The target is a calcium-binding protein from Neisseria, or possibly one domain of it: QQGSEQNDYLYAYAEGSTLDGLGGNDTLNGDKGNDTLNGGSGNDTLNGNNGNDVLNGGEGNDNLNGNSGDDTLDGGIGNDYLIGGEGRDTYIFVKGHGRDTVSNYDSGSISIDNLLFENAESIHAIFSRSGNDLLVKAFGKDDQVTVQGYFYSENYRHAHFTFADKKLANNEIMNLVV

The starting binder is an antibody Fv with a heavy chain (HC) and a light chain (LC): VH: QVQLQQSDAELVKPGASVKISCKASGYDITTYFMHWVKQKPEQGLEWIGYIDPDDNTAKYNEKFKGKATLTADKSSSTAYMQLNSLTSEDSAVYFCKMLPHHYWGQGTTLTVSS VL: DIVMTQSQKFMSTSLGNRVSVTCKASQNVDDYLAWFQQKPGQSPKTLIYSASKRNSGVPDRFTGSGSGTDFTLTINNVQSEDLAEYFCQQSVRNPTTFGGGTKLEIK

Modelled complex:
Amino acid sequence: QQGSEQNDYLYAYAEGSTLDGLGGNDTLNGDKGNDTLNGGSGNDTLNGNNGNDVLNGGEGNDNLNGNSGDDTLDGGIGNDYLIGGEGRDTYIFVKGHGRDTVSNYDSGSISIDNLLFENAESIHAIFSRSGNDLLVKAFGKDDQVTVQGYFYSENYRHAHFTFADKKLANNEIMNLVV
Amino acid sequence: QVQLQQSDAELVKPGASVKISCKASGYDITTYFMHWVKQKPEQGLEWIGYIDPDDNTAKYNEKFKGKATLTADKSSSTAYMQLNSLTSEDSAVYFCKMLPHHYWGQGTTLTVSS
Amino acid sequence: DIVMTQSQKFMSTSLGNRVSVTCKASQNVDDYLAWFQQKPGQSPKTLIYSASKRNSGVPDRFTGSGSGTDFTLTINNVQSEDLAEYFCQQSVRNPTTFGGGTKLEIK
Repeated sequence: QQGSEQNDYLYAYAEGSTLDGLGGNDTLNGDKGNDTLNGGSGNDTLNGNNGNDVLNGGEGNDNLNGNSGDDTLDGGIGNDYLIGGEGRDTYIFVKGHGRDTVSNYDSGSISIDNLLFENAESIHAIFSRSGNDLLVKAFGKDDQVTVQGYFYSENYRHAHFTFADKKLANNEIMNLVV
Repeated sequence: QVQLQQSDAELVKPGASVKISCKASGYDITTYFMHWVKQKPEQGLEWIGYIDPDDNTAKYNEKFKGKATLTADKSSSTAYMQLNSLTSEDSAVYFCKMLPHHYWGQGTTLTVSS
Repeated sequence: DIVMTQSQKFMSTSLGNRVSVTCKASQNVDDYLAWFQQKPGQSPKTLIYSASKRNSGVPDRFTGSGSGTDFTLTINNVQSEDLAEYFCQQSVRNPTTFGGGTKLEIK
């Protein structure tokens, strides 16, 4: 399904659906099945719901919610808000990703999510604390990931951080915080 | 001191498989990913992928999915690359490489000839 | 894929001269660029990482410069042991990709 350059609402009915919002501030809903949601340009809202979904925000300040399943979330360019939800989710960050926020809260789950900093080397990444949040700068000063509540409780730390050279566990991250 | 020692050159027939090894010394192999690179004299260098020796998870360049299989045995400090269904296009020198410190193995020459 | 172009496949120079090897990226790679030296029959050796930082043990006569899409490896006071092929590599996007190489020859 394909939207327009206006604010659209797109809804997937079949497994394996691809939704493309194009321009405008769109709302895309995957519902059931393993869907691919592309926000395009504009400030979009993407809901994967059930299934193992691929959410691409595109340009603009997007809201991505994987919900249930093993989802892949790429906010794209702009300042995006990413929620993996239940399951083993992957958050993708590349150079130029902007200033994104990850909400990785999960009480009672043992699923481990992955924050993937594609092609960044861990020795060049900067980890810092702002209140209870972890700030990660993997690509220089212009890109930042805020991991909400990271220092508040273990329920916010069900993830590891993957770089080009290694994976970092939470105890390693805490030793690197400046 | 860090050293990556690769297995010896191979001469194999088309259709066969080969397994190239890269033994790490001077550091704990589980600390960093091991990357693999293909070099053909006329075509330059291509990145194949990497292996995390700690849990045997791998990531591949799409061009090499199905051709290459990356594994590691952390107890022997050795990473492996298996190449399947060999053709003359697979004839190359293959290098293992450690990031972030940019140590290279000495290379393993593979010749696929009838 | 990001295409890395080294337009000069061969270069000739004399001992003591200054030579510049260029590399152009098809997209912005910021400073996520490395330079490698490969002598005949040997594995590549990293010269420069992060566009301009020398790897351990690399002589001061090797200098990297540029950012974004245009990069230069400069070799000052060329020595006989600098006879090699030089490659650039971007590491900002998967798959990480290499330039086609520049062979440096000494007259």

Residues are numbered sequentially along each chain, not by an antibody scheme, and those without an HC or LC label belong to the target. Every structure here is a prediction, and every outcome is inferred from those predictions without any measurement.

The site consists mostly of loops. The HC covers Thr162 to Lys167: HC Phe33 lies along this stretch, while HC Asp52, Asp55 and Thr57 gather around Lys167. HC Pro100 reaches Glu121 and the helical Ile123. The LC meets the loops bearing Val94, Lys95, Glu118 and Asn119. Each variant is compared with the parent sequence, the best design up to that point.

## Variant 1: HC 101, LC 30

Phenylalanine goes in place of HC His101, which has no steady target contact, and tryptophan in place of LC Asp30, which forms a salt bridge with Lys95. The variant scores far above the start and becomes the parent sequence.

LC Trp30 packs against Lys95 and Gly96, while HC Phe101 makes no steady contact. A broad ring suits lysine's hydrocarbon stem and the exposed backbone of glycine. This may outweigh losing the salt bridges to Lys95 and, from HC Lys59, to Glu118, though neither mutation is tested alone.

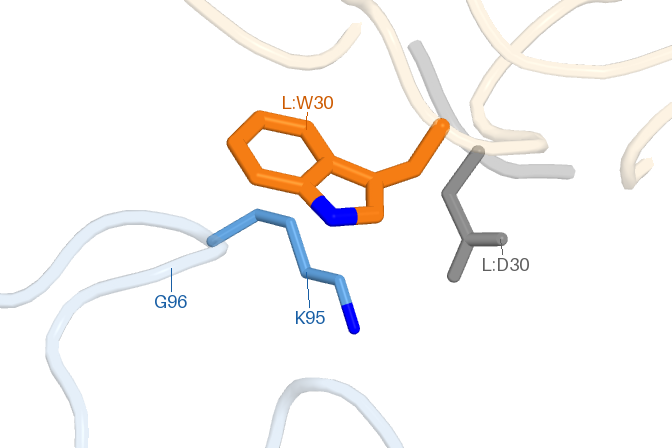
Tryptophan in place of LC Asp30 beside Lys95 and Gly96, with the old side chain gray, the new one orange and target residues blue. These views use one predicted model apiece and draw its polar contacts as dashes; the text follows the consensus of the predictions, so the two can differ.

## Variant 2: HC 32, LC 93

Valine in place of HC Tyr32, which rests on Asp165 and Lys166, accompanies tyrosine in place of LC Arg93, which touches Val94 and hydrogen-bonds to the Lys95 backbone. The pair is far inferior by the score.

No reliable binding arrangement emerges. Valine may be too short to cover the surface that the ring does.

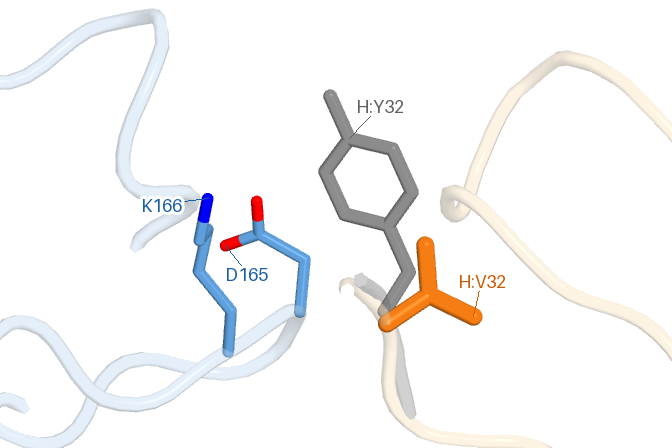
Valine in place of HC Tyr32 near Asp165 and Lys166, laid onto the parent's pose.

## Variant 3: HC 52, LC 94

Here asparagine stands in place of HC Asp52, a salt-bridge partner of Lys167, and leucine in place of LC Asn94, which contacts Glu118 and hydrogen-bonds to Asn119. The variant underperforms in silico.

LC Leu94 packs against both its neighbours, but HC Asn52 only grazes Lys167, and HC Thr57 loses its hydrogen bond there. Removing a negative charge probably loosens the cluster around this lysine.

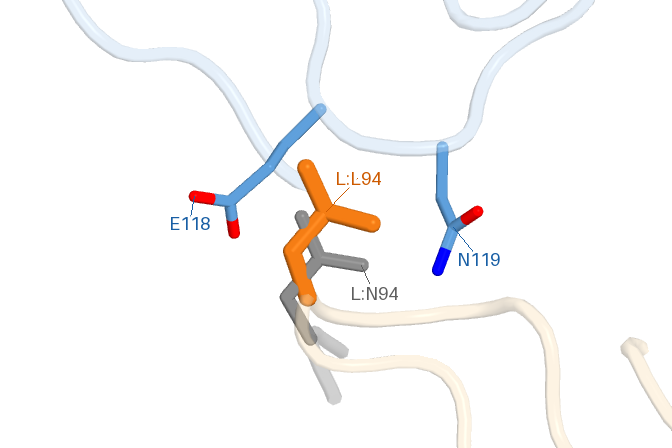
Leucine in place of LC Asn94, with Glu118 and Asn119.

## Variant 4: HC 32, HC 52

The mutations are alanine in place of HC Tyr32, the cover for Asp165 and Lys166, and glutamate in place of HC Asp52, beside Lys167. Together they are predicted to destabilize the complex greatly.

The model cannot place the antibody with confidence. Alanine removes the ring, and glutamate, though still negative, may be too long for the cluster.

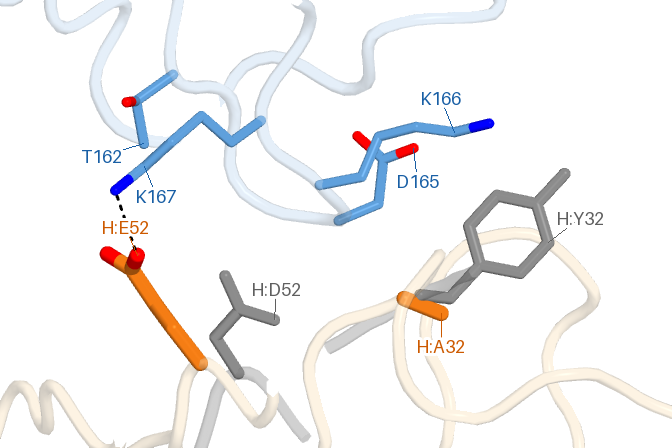
Alanine in place of HC Tyr32 and glutamate in place of HC Asp52, with Thr162 and Asp165 to Lys167.

## Variant 5: HC 50, LC 32

Leucine in place of HC Tyr50, which brushes Thr162, comes with phenylalanine in place of LC Tyr32, which lies against Lys95 and Phe139. This variant is much less likely to bind, by the model.

Its docking is uncertain, and the parent's contacts do not explain so large a drop.

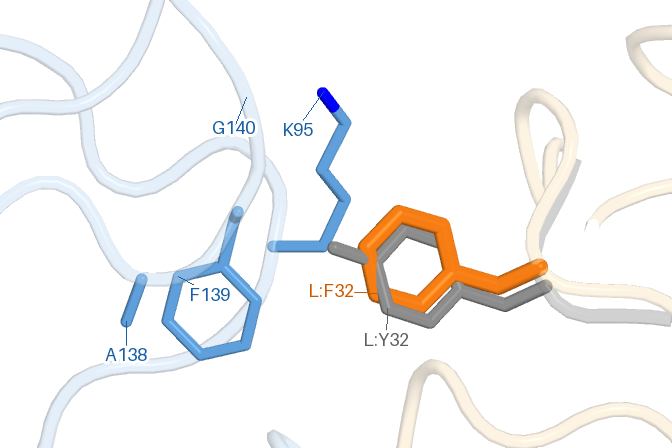
Phenylalanine in place of LC Tyr32, with Lys95, Ala138, Phe139 and Gly140.

## Variant 6: HC 99, LC 92

This variant has arginine in place of HC Leu99, which packs against Ala164 and Asp165, and isoleucine in place of LC Val92, which touches Lys95. It scores below the parent sequence.

LC Ile92 keeps its contact. HC Arg99 gains a salt bridge with Glu121 but leaves Ala164, suggesting that an exposed charge pair does not repay the lost nonpolar packing.

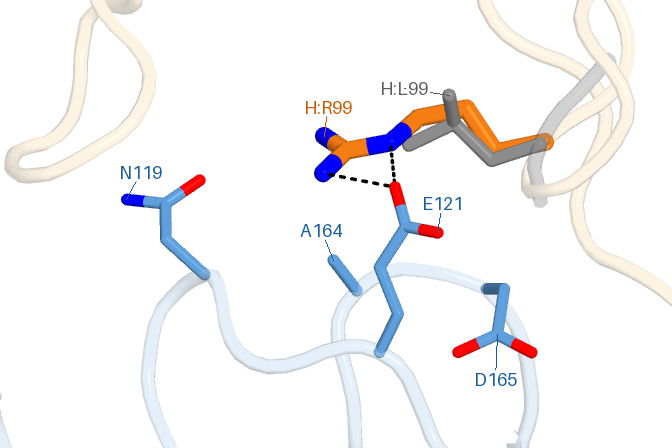
Arginine in place of HC Leu99, with Asn119, Glu121, Ala164 and Asp165.

## Variant 7: HC 100, LC 93

Leucine goes in place of HC Pro100, which sits against Glu121, Ile123 and Asp165, and tyrosine in place of LC Arg93, next to Val94 and Lys95. The result is inferior by the score.

HC Leu100 has no lasting contact, LC Tyr93 only skims Asn119, and LC Trp30 leaves Gly96. The lost packing seems to outweigh a restored HC Lys59 salt bridge and a new backbone bond to Asn119.

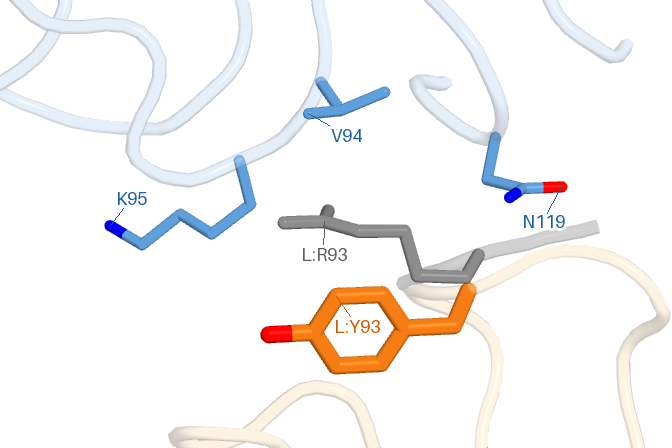
Tyrosine in place of LC Arg93, with Val94, Lys95 and Asn119.

## Variant 8: HC 33, HC 57

Tyrosine in place of HC Phe33 alters the ring lying along Thr162 and Ala164 to Lys167. Arginine in place of HC Thr57 alters a hydrogen-bond partner of Lys167. The variant underperforms badly in silico.

No dependable complex is predicted. The added hydroxyl may crowd a close fit, or arginine may repel Lys167.

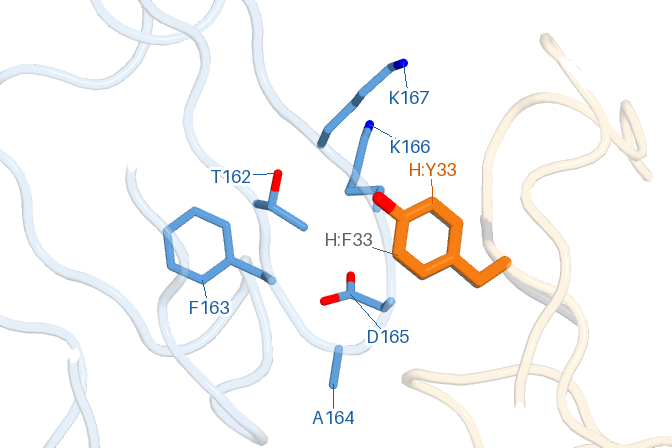
Tyrosine in place of HC Phe33, beside Thr162 to Lys167.

## Variant 9: HC 102, LC 93

Aspartate goes in place of HC His102, which hardly reaches Glu121, and proline in place of LC Arg93, with its Val94 contact and bond to the Lys95 backbone. The pair is predicted to stabilize the complex, and both mutations are carried forward.

HC Asp102 makes no steady contact. LC Val92 and Pro93 now hydrogen-bond through their backbones to Asn119, LC Asn94 does likewise to Glu118, and LC Ser91 packs against Asn119. Proline restricts backbone motion and may hold this loop in a matching shape.

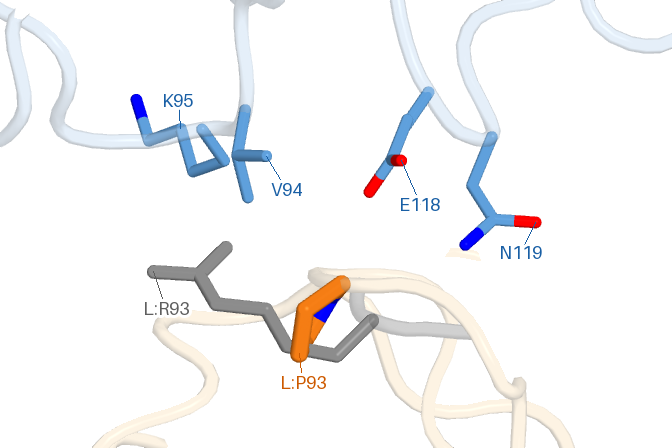
Proline in place of LC Arg93, with Val94, Lys95, Glu118 and Asn119.

## Variant 10: LC 32, LC 94

Glycine in place of LC Tyr32 removes a ring touching Lys95 and Phe139. Glutamate in place of LC Asn94 changes a residue bonded to Glu118 and Asn119. The variant outperforms in silico and becomes the parent sequence.

LC Gly32 scarcely contacts Lys95, but LC Asp31 gains a salt bridge with it and LC Trp30 a hydrogen bond to its backbone. Removing the ring may let them settle closer. LC Glu94 keeps the backbone bond to Glu118 yet brings like charges together, so it may merely be tolerated.

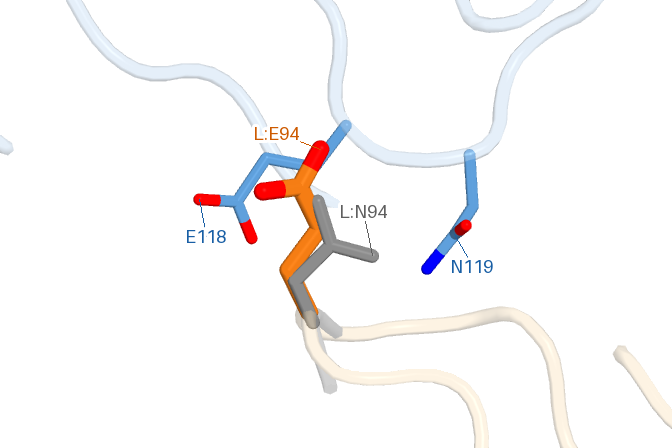
Glutamate in place of LC Asn94, with Glu118 and Asn119.

## Variant 11: LC 30, LC 94

Next comes glycine in place of LC Trp30, which covers Lys95 and Gly96, with asparagine in place of LC Glu94, beside Glu118. The variant scores far below the parent sequence.

LC Asn94 regains its hydrogen bond to Asn119, while LC Gly30 loses steady contact. Since asparagine served in earlier parents, the missing tryptophan is the likelier cause.

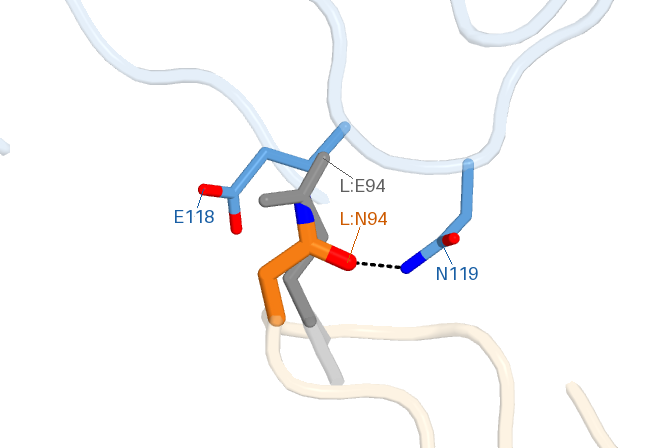
Asparagine in place of LC Glu94, with Glu118 and Asn119.

## Variant 12: HC 100, LC 30

Leucine in place of HC Pro100, at Glu121, Ile123 and Asp165, is paired with aspartate in place of LC Trp30, at Lys95 and Gly96. By the model, binding is far less likely.

The prediction finds no convincing placement, plausibly because both chains give up a packing contact at once.

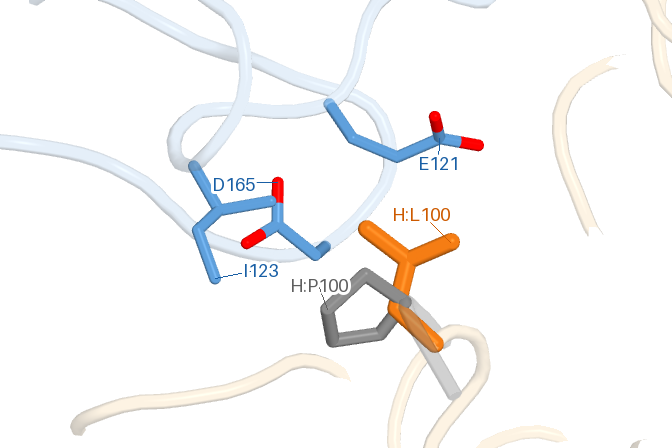
Leucine in place of HC Pro100, with Glu121, Ile123 and Asp165.

## Variant 13: HC 57, LC 93

Tyrosine stands in place of HC Thr57, which bonds to Lys167, and arginine in place of LC Pro93, which contacts Val94 and Asn119. These mutations are predicted to destabilize the complex strongly.

LC Arg93 reaches Asp74 with a salt bridge, but the loop's backbone bonds to Glu118 and Asn119 disappear, consistent with proline shaping it. HC Tyr57 holds no contact, and LC Trp30 loses its hydrogen bond.

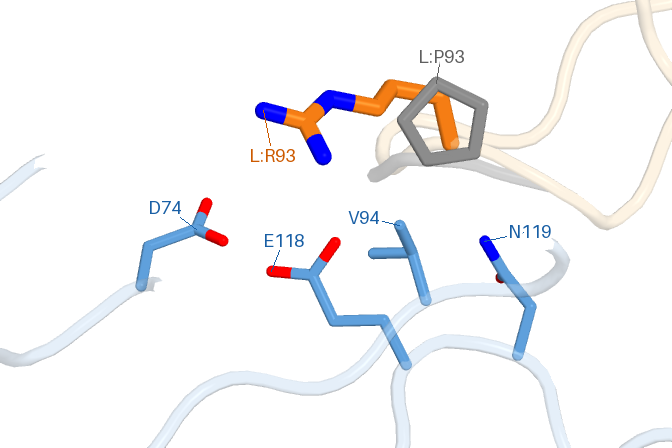
Arginine in place of LC Pro93, with Asp74, Val94, Glu118 and Asn119.

## Variant 14: HC 57, LC 92

Asparagine in place of HC Thr57, beside Lys167, accompanies glutamine in place of LC Val92, which touches Lys95 and bonds to Asn119. The variant is inferior by the score.

LC Gln92 gains a hydrogen bond to the Lys95 backbone, but LC Trp30 loses its own and now touches Ile77. With HC Asn57 out of steady contact, the likely net cost is at Lys167.

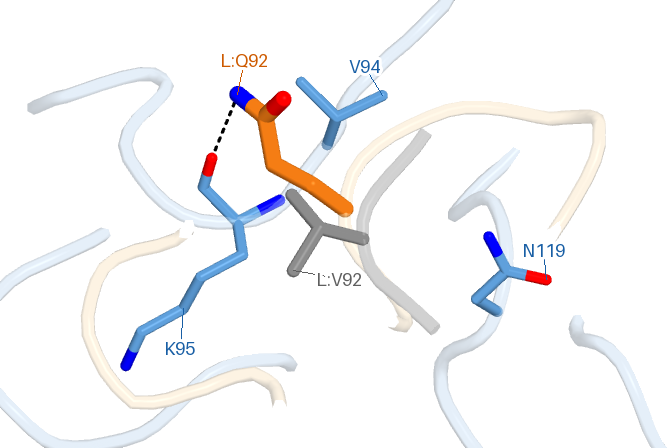
Glutamine in place of LC Val92, with Val94, Lys95 and Asn119.

## Variant 15: HC 100, HC 101

Isoleucine goes in place of HC Pro100, against Glu121, Ile123 and Asp165, and tyrosine in place of HC Phe101, which just brushes Ile123. The pair underperforms in silico.

HC Ile100 keeps Ile123 and Asp165 but misses Glu121, HC Tyr101 makes no steady contact, and HC Leu99 loses Asp165. Proline may therefore position its neighbour as well as itself.

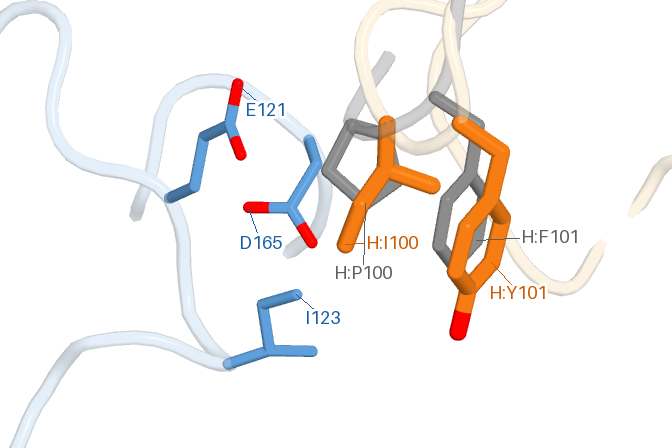
Isoleucine in place of HC Pro100 and tyrosine in place of HC Phe101, with Glu121, Ile123 and Asp165.

## Variant 16: HC 57, HC 100

Valine in place of HC Thr57 removes a hydroxyl at Lys167, and leucine in place of HC Pro100 changes the contact with Glu121, Ile123 and Asp165. The variant scores far below the parent sequence.

The antibody shifts on the target, HC Val57 loses contact, and HC Leu100 only grazes Ile123. Nonpolar bulk apparently replaces neither the hydroxyl nor proline's compact ring.

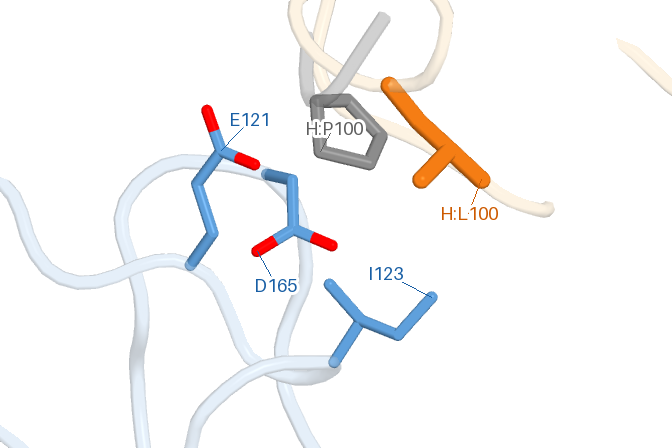
Leucine in place of HC Pro100, beside Glu121, Ile123 and Asp165.

## What the target wants

The best design is variant 10, which scores far above the start and has a confidently predicted interface. It carries HC Phe101 and Asp102 with LC Trp30, Gly32, Pro93 and Glu94: VH: QVQLQQSDAELVKPGASVKISCKASGYDITTYFMHWVKQKPEQGLEWIGYIDPDDNTAKYNEKFKGKATLTADKSSSTAYMQLNSLTSEDSAVYFCKMLPFDYWGQGTTLTVSS VL: DIVMTQSQKFMSTSLGNRVSVTCKASQNVWDGLAWFQQKPGQSPKTLIYSASKRNSGVPDRFTGSGSGTDFTLTINNVQSEDLAEYFCQQSVPEPTTFGGGTKLEIK

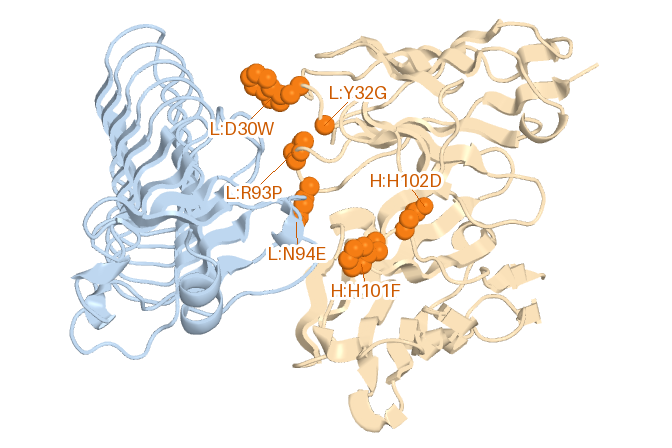
The final complex, with the target pale blue, the binder pale orange and the side chains that differ from the start as orange spheres.

Mutations came in pairs, so individual roles remain inferences. Along Thr162 to Lys167, the predictions favor aromatic rings at HC 32 and 33, with HC His35 bonding to the Ala164 backbone. Lys167 is best met by short acidic side chains at HC 52 and 55 and threonine at HC 57. Leucine at HC 99 and proline at HC 100 suit the patch formed by Glu121, Ile123, Ala164 and Asp165.

At Lys95 and Gly96, the predictions favor a large ring at LC 30, an acid at LC 31 and possibly free space at LC 32. Glu118 and Asn119 are best approached through backbone hydrogen bonds, with valine at LC 92 and proline at LC 93.

The predictions disfavor shrinking HC Tyr32 or LC Trp30, disturbing the cluster around Lys167, replacing either proline, and trading close packing or backbone bonds for an arginine salt bridge.